Mutating a minibinder against sporulation initiation phosphotransferase F

The target was sporulation initiation phosphotransferase F from Burkholderiaceae, possibly a single domain of it.

Target sequence: MTKRVLIADDDDDALSCLANLLTGLGHQVAQASSGVQALDVARQFAPEVVILDLGMSPMDGLSAARALRALPEGPAMLLVALTGWGQPQHHAMTQEAGFDIHLVKPVSIDQLGFILSMTQP

Starting binder sequence: MSLKELKFKVRRAIIVARFLFREASKNGKISPEELEKQIKKLEKLLEKLNKSFEKEDVEDIKKEVKKIFRKVEKYIKKKKR

All structures and binding effects described here were predicted by computer, and none was measured in a laboratory.

1. With lysine in place of the binder's Leu46, predicted affinity seemed far lower than that of the starting design, which remained the current lead. Leu46, on the binder's second helix, had rested against target Met118. The candidate could not be placed reliably on the target, so its contacts offered no explanation, though trading a hydrophobic contact for a charge may have been costly in these surroundings.

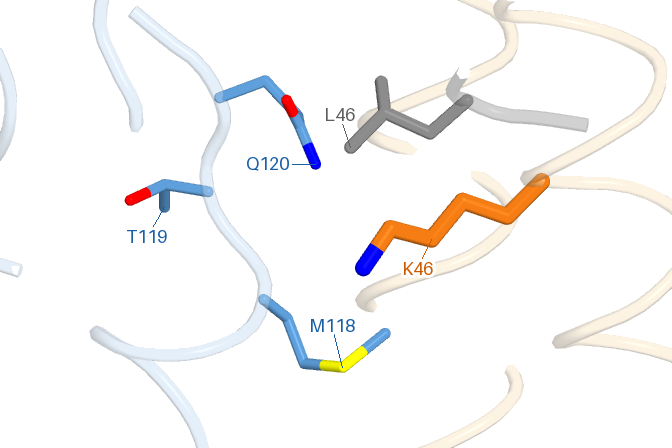
Lysine in place of Leu46 near target Met118, Thr119 and Gln120, with the old side chain gray, the new one orange and target residues blue. In every panel, a dashed line is a polar contact in that particular model; only those that persist from model to model count as bonds in the text.

2. Serine in place of Ile39 and threonine in place of Asn50, checked together in silico, looked like a downgrade. These second-helix positions lost their respective contacts, a faint one with target Phe114 and another with target Pro121. Binder Arg18 also lost its hold on target Phe114 and Ser117, suggesting that the disturbance spread beyond the mutated sites.

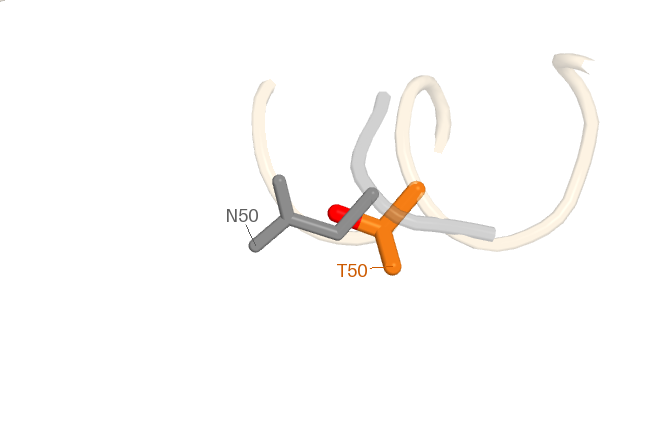
Threonine in place of Asn50, with the old binder laid onto the new pose and no target residue close enough to draw.

3. Valine in place of Phe8, glutamate in place of Arg18 and leucine in place of Asn50 rendered the binder less potent in the prediction. On the first helix, Val8 still met target Pro75 and Ala76, but Glu18 lacked arginine's hydrogen bonds to target Ser117 and the Phe114 backbone. Leu50 lost target Pro121, and binder Arg12 slipped from target Arg69 and Leu78. No single mutation could be blamed.

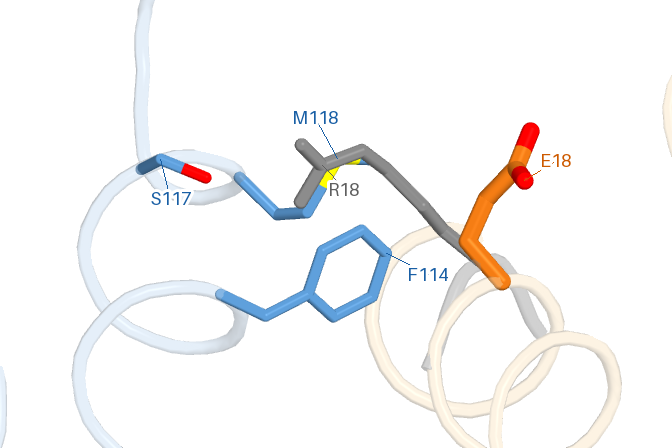
Glutamate in place of Arg18, with target Phe114, Ser117 and Met118.

4. Given leucine in place of Val16 and tyrosine in place of Phe19, the binder was predicted to hold the target far more loosely than the current lead did. No dependable pose emerged. Val16 had touched target Asp100 and Ile101, while Phe19 had lain against target Ile101, Leu103 and Ile115. That hydrophobic patch may have had no partner for a tyrosine hydroxyl, or the larger leucine may have crowded the interface.

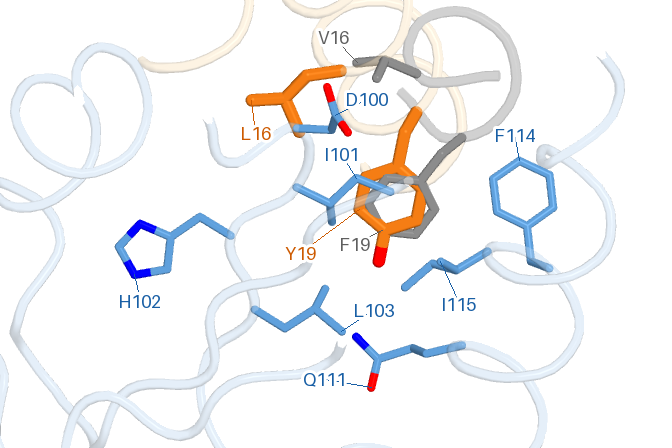
Tyrosine in place of Phe19 and leucine in place of Val16, with target residues including Asp100, Ile101, Leu103 and Ile115.

5. The next candidate carried glutamate in place of both Ile15 and Arg22, and its computed binding was much weaker, with no trustworthy pose. Ile15 had nestled against target Leu78 and Met118, and Arg22 had formed a salt bridge with target Asp110. The mutations plausibly buried one negative charge among hydrophobic side chains and set another against an aspartate.

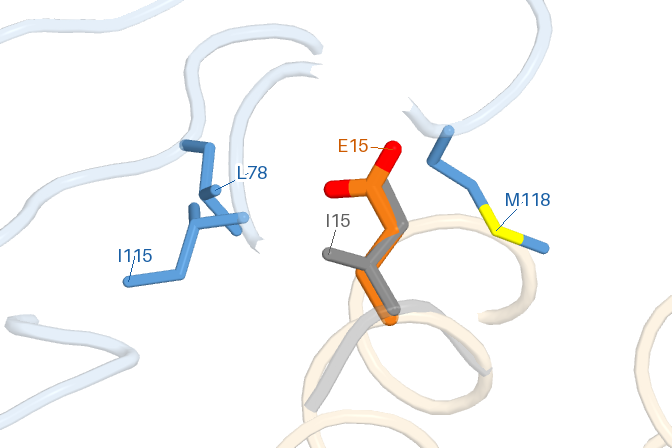
Glutamate in place of Ile15, laid onto the earlier design's pose, with target Leu78, Ile115 and Met118.

6. With phenylalanine in place of Arg22, the modelled interface was likely better, and this candidate became the current lead. The ring lay against target Asp110, Gln111 and Phe114, while binder Ile15, Phe19 and Glu43 gained contacts with target Thr119, Gln111 and Met118, respectively. The salt bridges from binder positions 22 and 26 to target Asp110 both disappeared. Exposed salt bridges often contribute little because water competes for the charges, so the broader packing probably outweighed them.

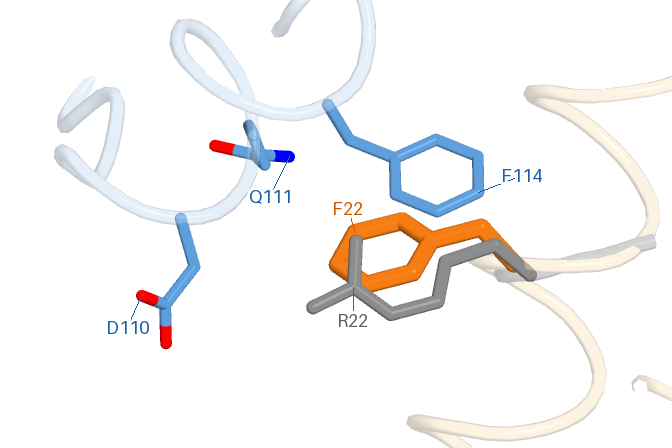
Phenylalanine in place of Arg22, with target Asp110, Gln111 and Phe114.

7. With lysine in place of Leu46, now alongside Phe22, predicted affinity seemed far below that of the current lead. The lysine gave up leucine's contact with target Met118 and only grazed target Gln120. Binder Arg18 lost both hydrogen bonds, and Phe22 left target Asp110. The lysine apparently unsettled other contacts while gaining little of its own.

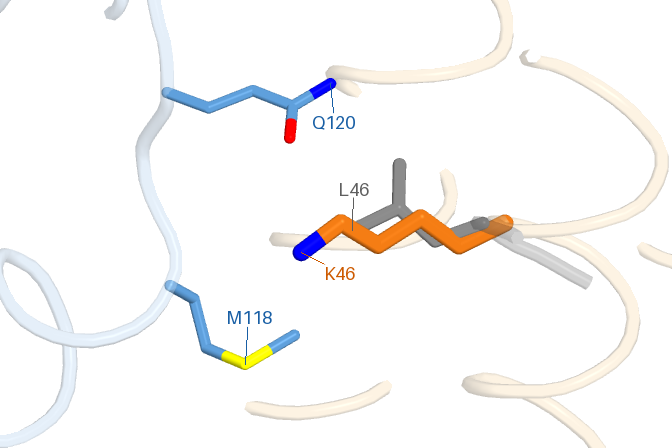
Lysine in place of Leu46, with target Met118 and Gln120.

8. Phenylalanine in place of Arg12, aspartate in place of Glu23 and methionine in place of Glu43 looked like a large downgrade in silico and yielded no credible pose. Despite lying near the like charge of target Arg69, Arg12 had made a salt bridge with target Asp100 and a hydrogen bond to the target's Pro75 backbone. Phenylalanine could supply neither. Shortening Glu23 also endangered its hydrogen bond to target Gln111, and Glu43 had touched target Met118, so the cause stayed uncertain.

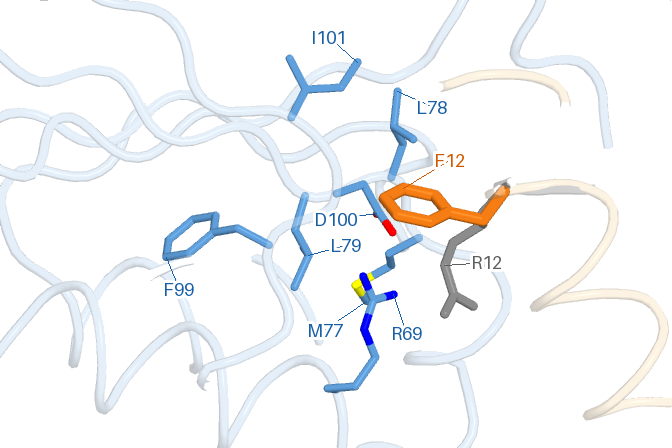
Phenylalanine in place of Arg12, laid onto the earlier design's pose, with target residues including Arg69, Leu78 and Asp100.

9. Serine in place of Ile15 and valine in place of Arg18 rendered the binder far less potent by prediction, and its placement was unresolved. Both original residues had touched target Met118, with Ile15 also reaching target Leu78 and Thr119. A small polar serine would probably leave that surface poorly covered, while valine could not replace arginine's hydrogen bonds and is less comfortable in a helix.

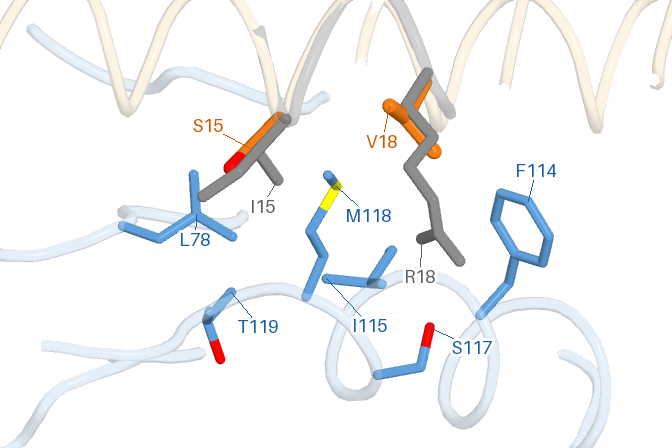
Serine in place of Ile15 and valine in place of Arg18, laid onto the earlier design's pose, with target residues including Leu78, Phe114 and Met118.

10. With alanine in place of Arg18 and lysine in place of Leu46, the binder was predicted to hold the target far more tightly, and both mutations entered the current lead. Ala18 gave up arginine's hydrogen bonds but still touched target Phe114 and Met118. Lys46 now hydrogen-bonded to the backbone of target Met118 and Gln120, and binder Lys26 regained its salt bridge with target Asp110. The same lysine had fared badly beside Arg18, so removing the arginine's bulk or positive charge may have let it settle. Alanine was never tested alone, so the credit belonged to the pair.

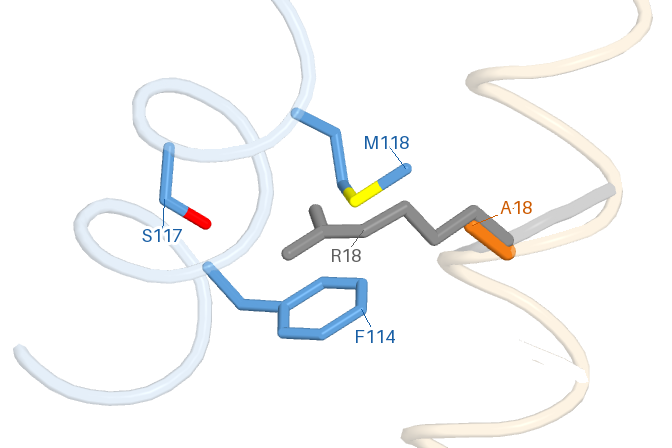
Alanine in place of Arg18, with target Phe114, Ser117 and Met118.

11. For methionine in place of Ala13 and phenylalanine in place of Leu35, computed binding was on par with that of the current lead, and neither was kept. Position 13 made no lasting target contact with either side chain. Phe35, on the second helix, newly reached target Phe114, but binder Phe19 and Ile39 lost that same ring, and Glu23 lost its hydrogen bond to target Gln111. Gains and losses may have cancelled.

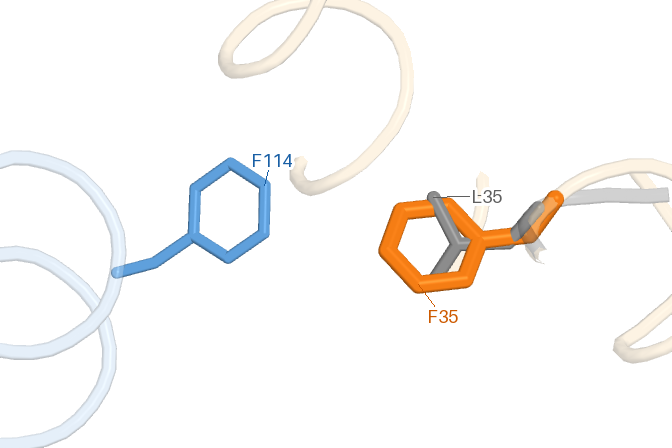
Phenylalanine in place of Leu35, with target Phe114.

12. With leucine in place of Phe8, histidine in place of Phe22 and tyrosine in place of Lys46, the modelled interface was likely far worse. Leu8 preserved the contacts with target Pro75 and Ala76. His22 hydrogen-bonded to target Asp110 but no longer touched target Gln111, and binder Glu23 ended up near the aspartate's like charge. Tyr46 leaned on target Gln120 without lysine's backbone hydrogen bonds. Positions 22 and 46 were therefore the likelier culprits.

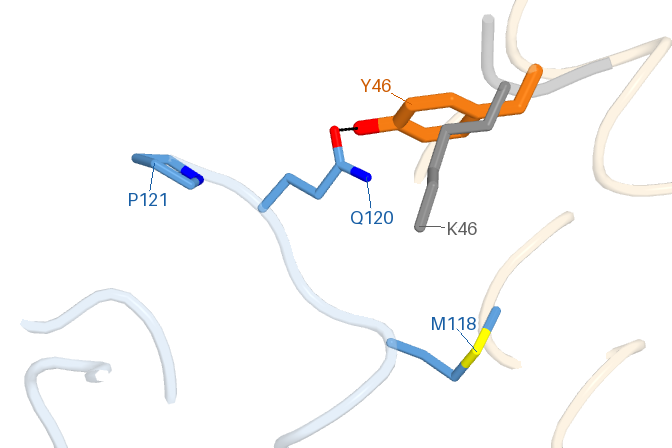
Tyrosine in place of Lys46, with target Met118, Gln120 and Pro121.

13. With proline in place of Ala18 and arginine in place of Lys46, predicted affinity seemed far lower, and no convincing complex formed. Proline lacks the backbone hydrogen that a helix needs, so it may have distorted the first helix where Ala18 had met target Phe114 and Met118. Arginine may also have failed to reproduce lysine's bonds to the target backbone.

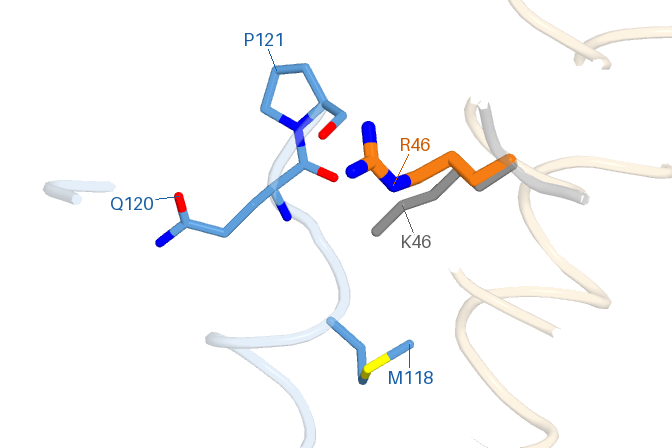
Arginine in place of Lys46, laid onto the earlier design's pose, with target Met118, Gln120 and Pro121.

14. Histidine in place of Phe8, checked in silico, looked like an even trade and was not adopted. The smaller, more polar ring touched target Pro75 and Ala76 just as phenylalanine had, suggesting that this site did not need a strongly hydrophobic partner.

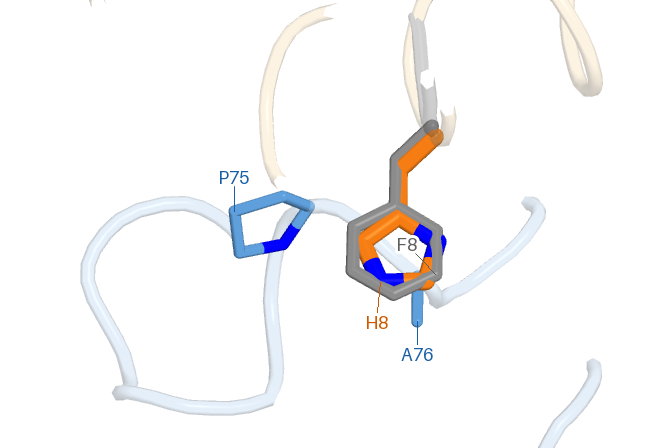
Histidine in place of Phe8, with target Pro75 and Ala76.

15. Tryptophan in place of Phe22 and arginine in place of Lys46 rendered the binder less potent in the model. Trp22 reached the same target residues as phenylalanine, whereas Arg46 merely brushed target Met118 and Gln120 without the backbone hydrogen bonds. The binder's Lys26 salt bridge and its contacts through Ile39 and Glu43 also vanished. Positive charge alone apparently did not suffice at position 46, although the bulkier tryptophan could have contributed.

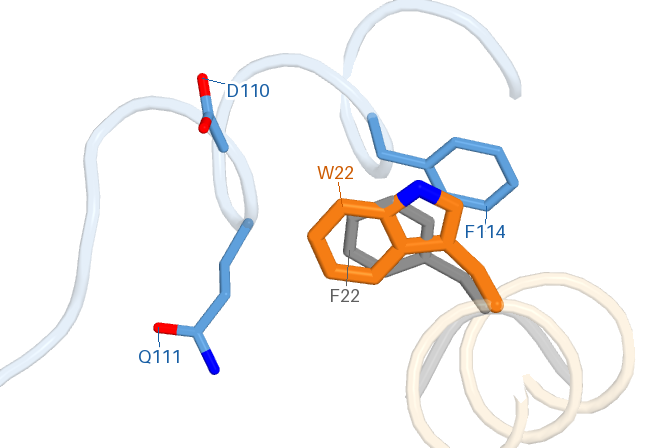
Tryptophan in place of Phe22, with target Asp110, Gln111 and Phe114.

16. With alanine in place of Val16, phenylalanine in place of Leu35 and lysine in place of Glu43, the binder was predicted to hold on more tightly, and all three were carried into the current lead. Ala16 only skimmed target Asp100 and Ile101, and Lys43 kept the contact with target Met118. Phe35 again reached target Phe114, this time without displacing binder Ile39, though Phe19 lost that ring. Since Phe35 had brought no gain in candidate 11, the other mutations probably mattered, but the contacts did not show how.

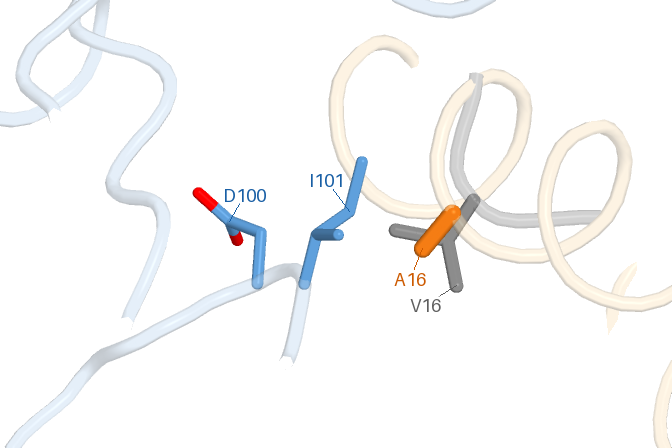
Alanine in place of Val16, with target Asp100 and Ile101.

17. Histidine in place of Phe8 was assessed on this updated binder, and computed binding matched that of the current lead. The contacts with target Pro75 and Ala76 again survived, and phenylalanine was retained.

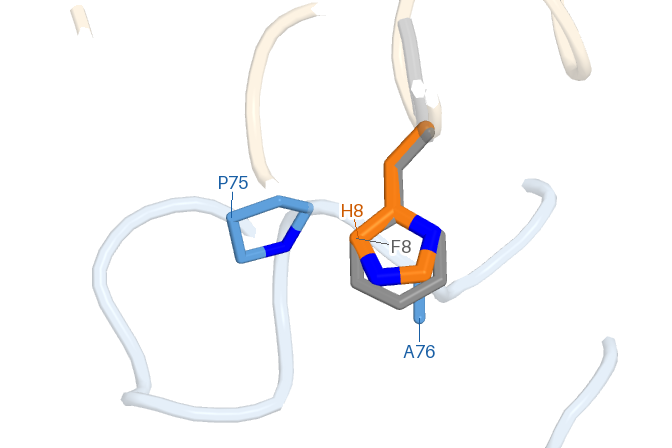
Histidine in place of Phe8, beside target Pro75 and Ala76.

18. With histidine in place of Phe8 and alanine in place of Asn50, the modelled interface was likely about equal to that of the current lead, which stood. His8 behaved as before, and Ala50 dropped an already marginal contact with target Pro121. Because histidine alone had been neutral, Asn50 appeared dispensable in this binder.

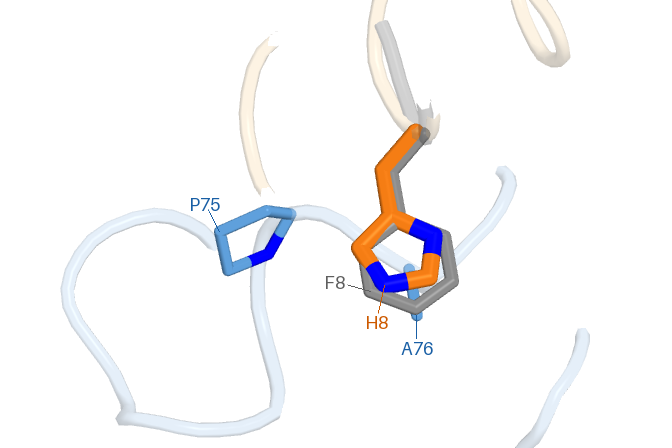
Histidine in place of Phe8, shown against target Pro75 and Ala76.

19. With aspartate in place of Arg12, leucine in place of Ala18 and histidine in place of Phe19, predicted affinity seemed far lower, and the pose could not be established. Aspartate would face the like charge of target Asp100, leucine might crowd target Phe114 and Met118, and histidine would bring polarity to target Ile101, Leu103 and Ile115. Any of these could have been responsible.

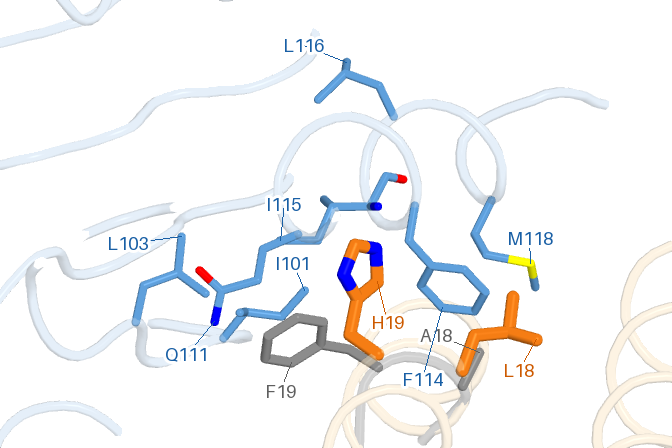
Histidine in place of Phe19 and leucine in place of Ala18, laid onto the earlier design's pose, with target residues including Ile101, Leu103, Phe114 and Met118.

Candidate 16 was the best overall, with a confidently modelled interface and predicted binding far better than the starting design's. Its mutations gave it Ala16, Ala18, Phe22, Phe35, Lys43 and Lys46.

Final binder sequence: MSLKELKFKVRRAIIAAAFLFFEASKNGKISPEEFEKQIKKLKKLKEKLNKSFEKEDVEDIKKEVKKIFRKVEKYIKKKKR

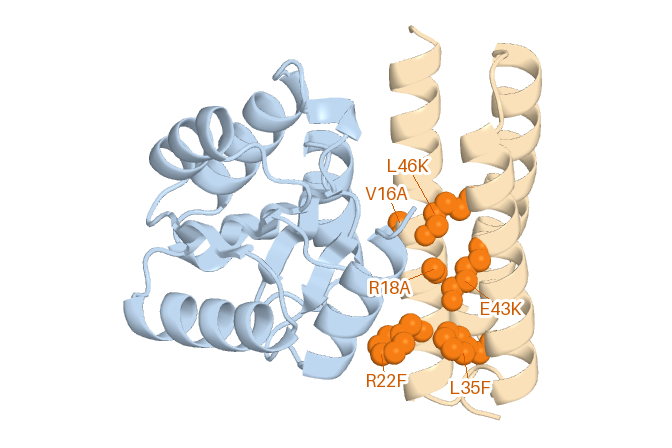
The whole final complex, with the target pale blue, the binder pale orange and side chains that differ from the start as orange spheres.

The predictions favored a hydrophobic center on the binder's first helix, with Ile15 against target Leu78 and Met118, and Phe19 against target Ile101, Leu103 and Ile115. Phenylalanine at binder position 22, beside target Phe114, gave the only gain traced to a single mutation. A small alanine at position 18 worked together with Lys46, which bonded to the backbone of target Met118 and Gln120. From the second helix, Phe35 and Ile39 also met target Phe114.

Around that center, the favored design kept polar partners: binder Arg12 for target Asp100, Glu23 for target Gln111 and Lys26 for target Asp110. Binder position 8 tolerated histidine, and position 50 tolerated alanine.

The predictions argued most directly against pairing Lys46 with Arg18 in the binder. With less certainty, because the mutations came in groups, they also disfavored polar side chains at positions 15 and 19, removal of Arg12, proline or branched side chains at position 18, and arginine or tyrosine in place of Lys46.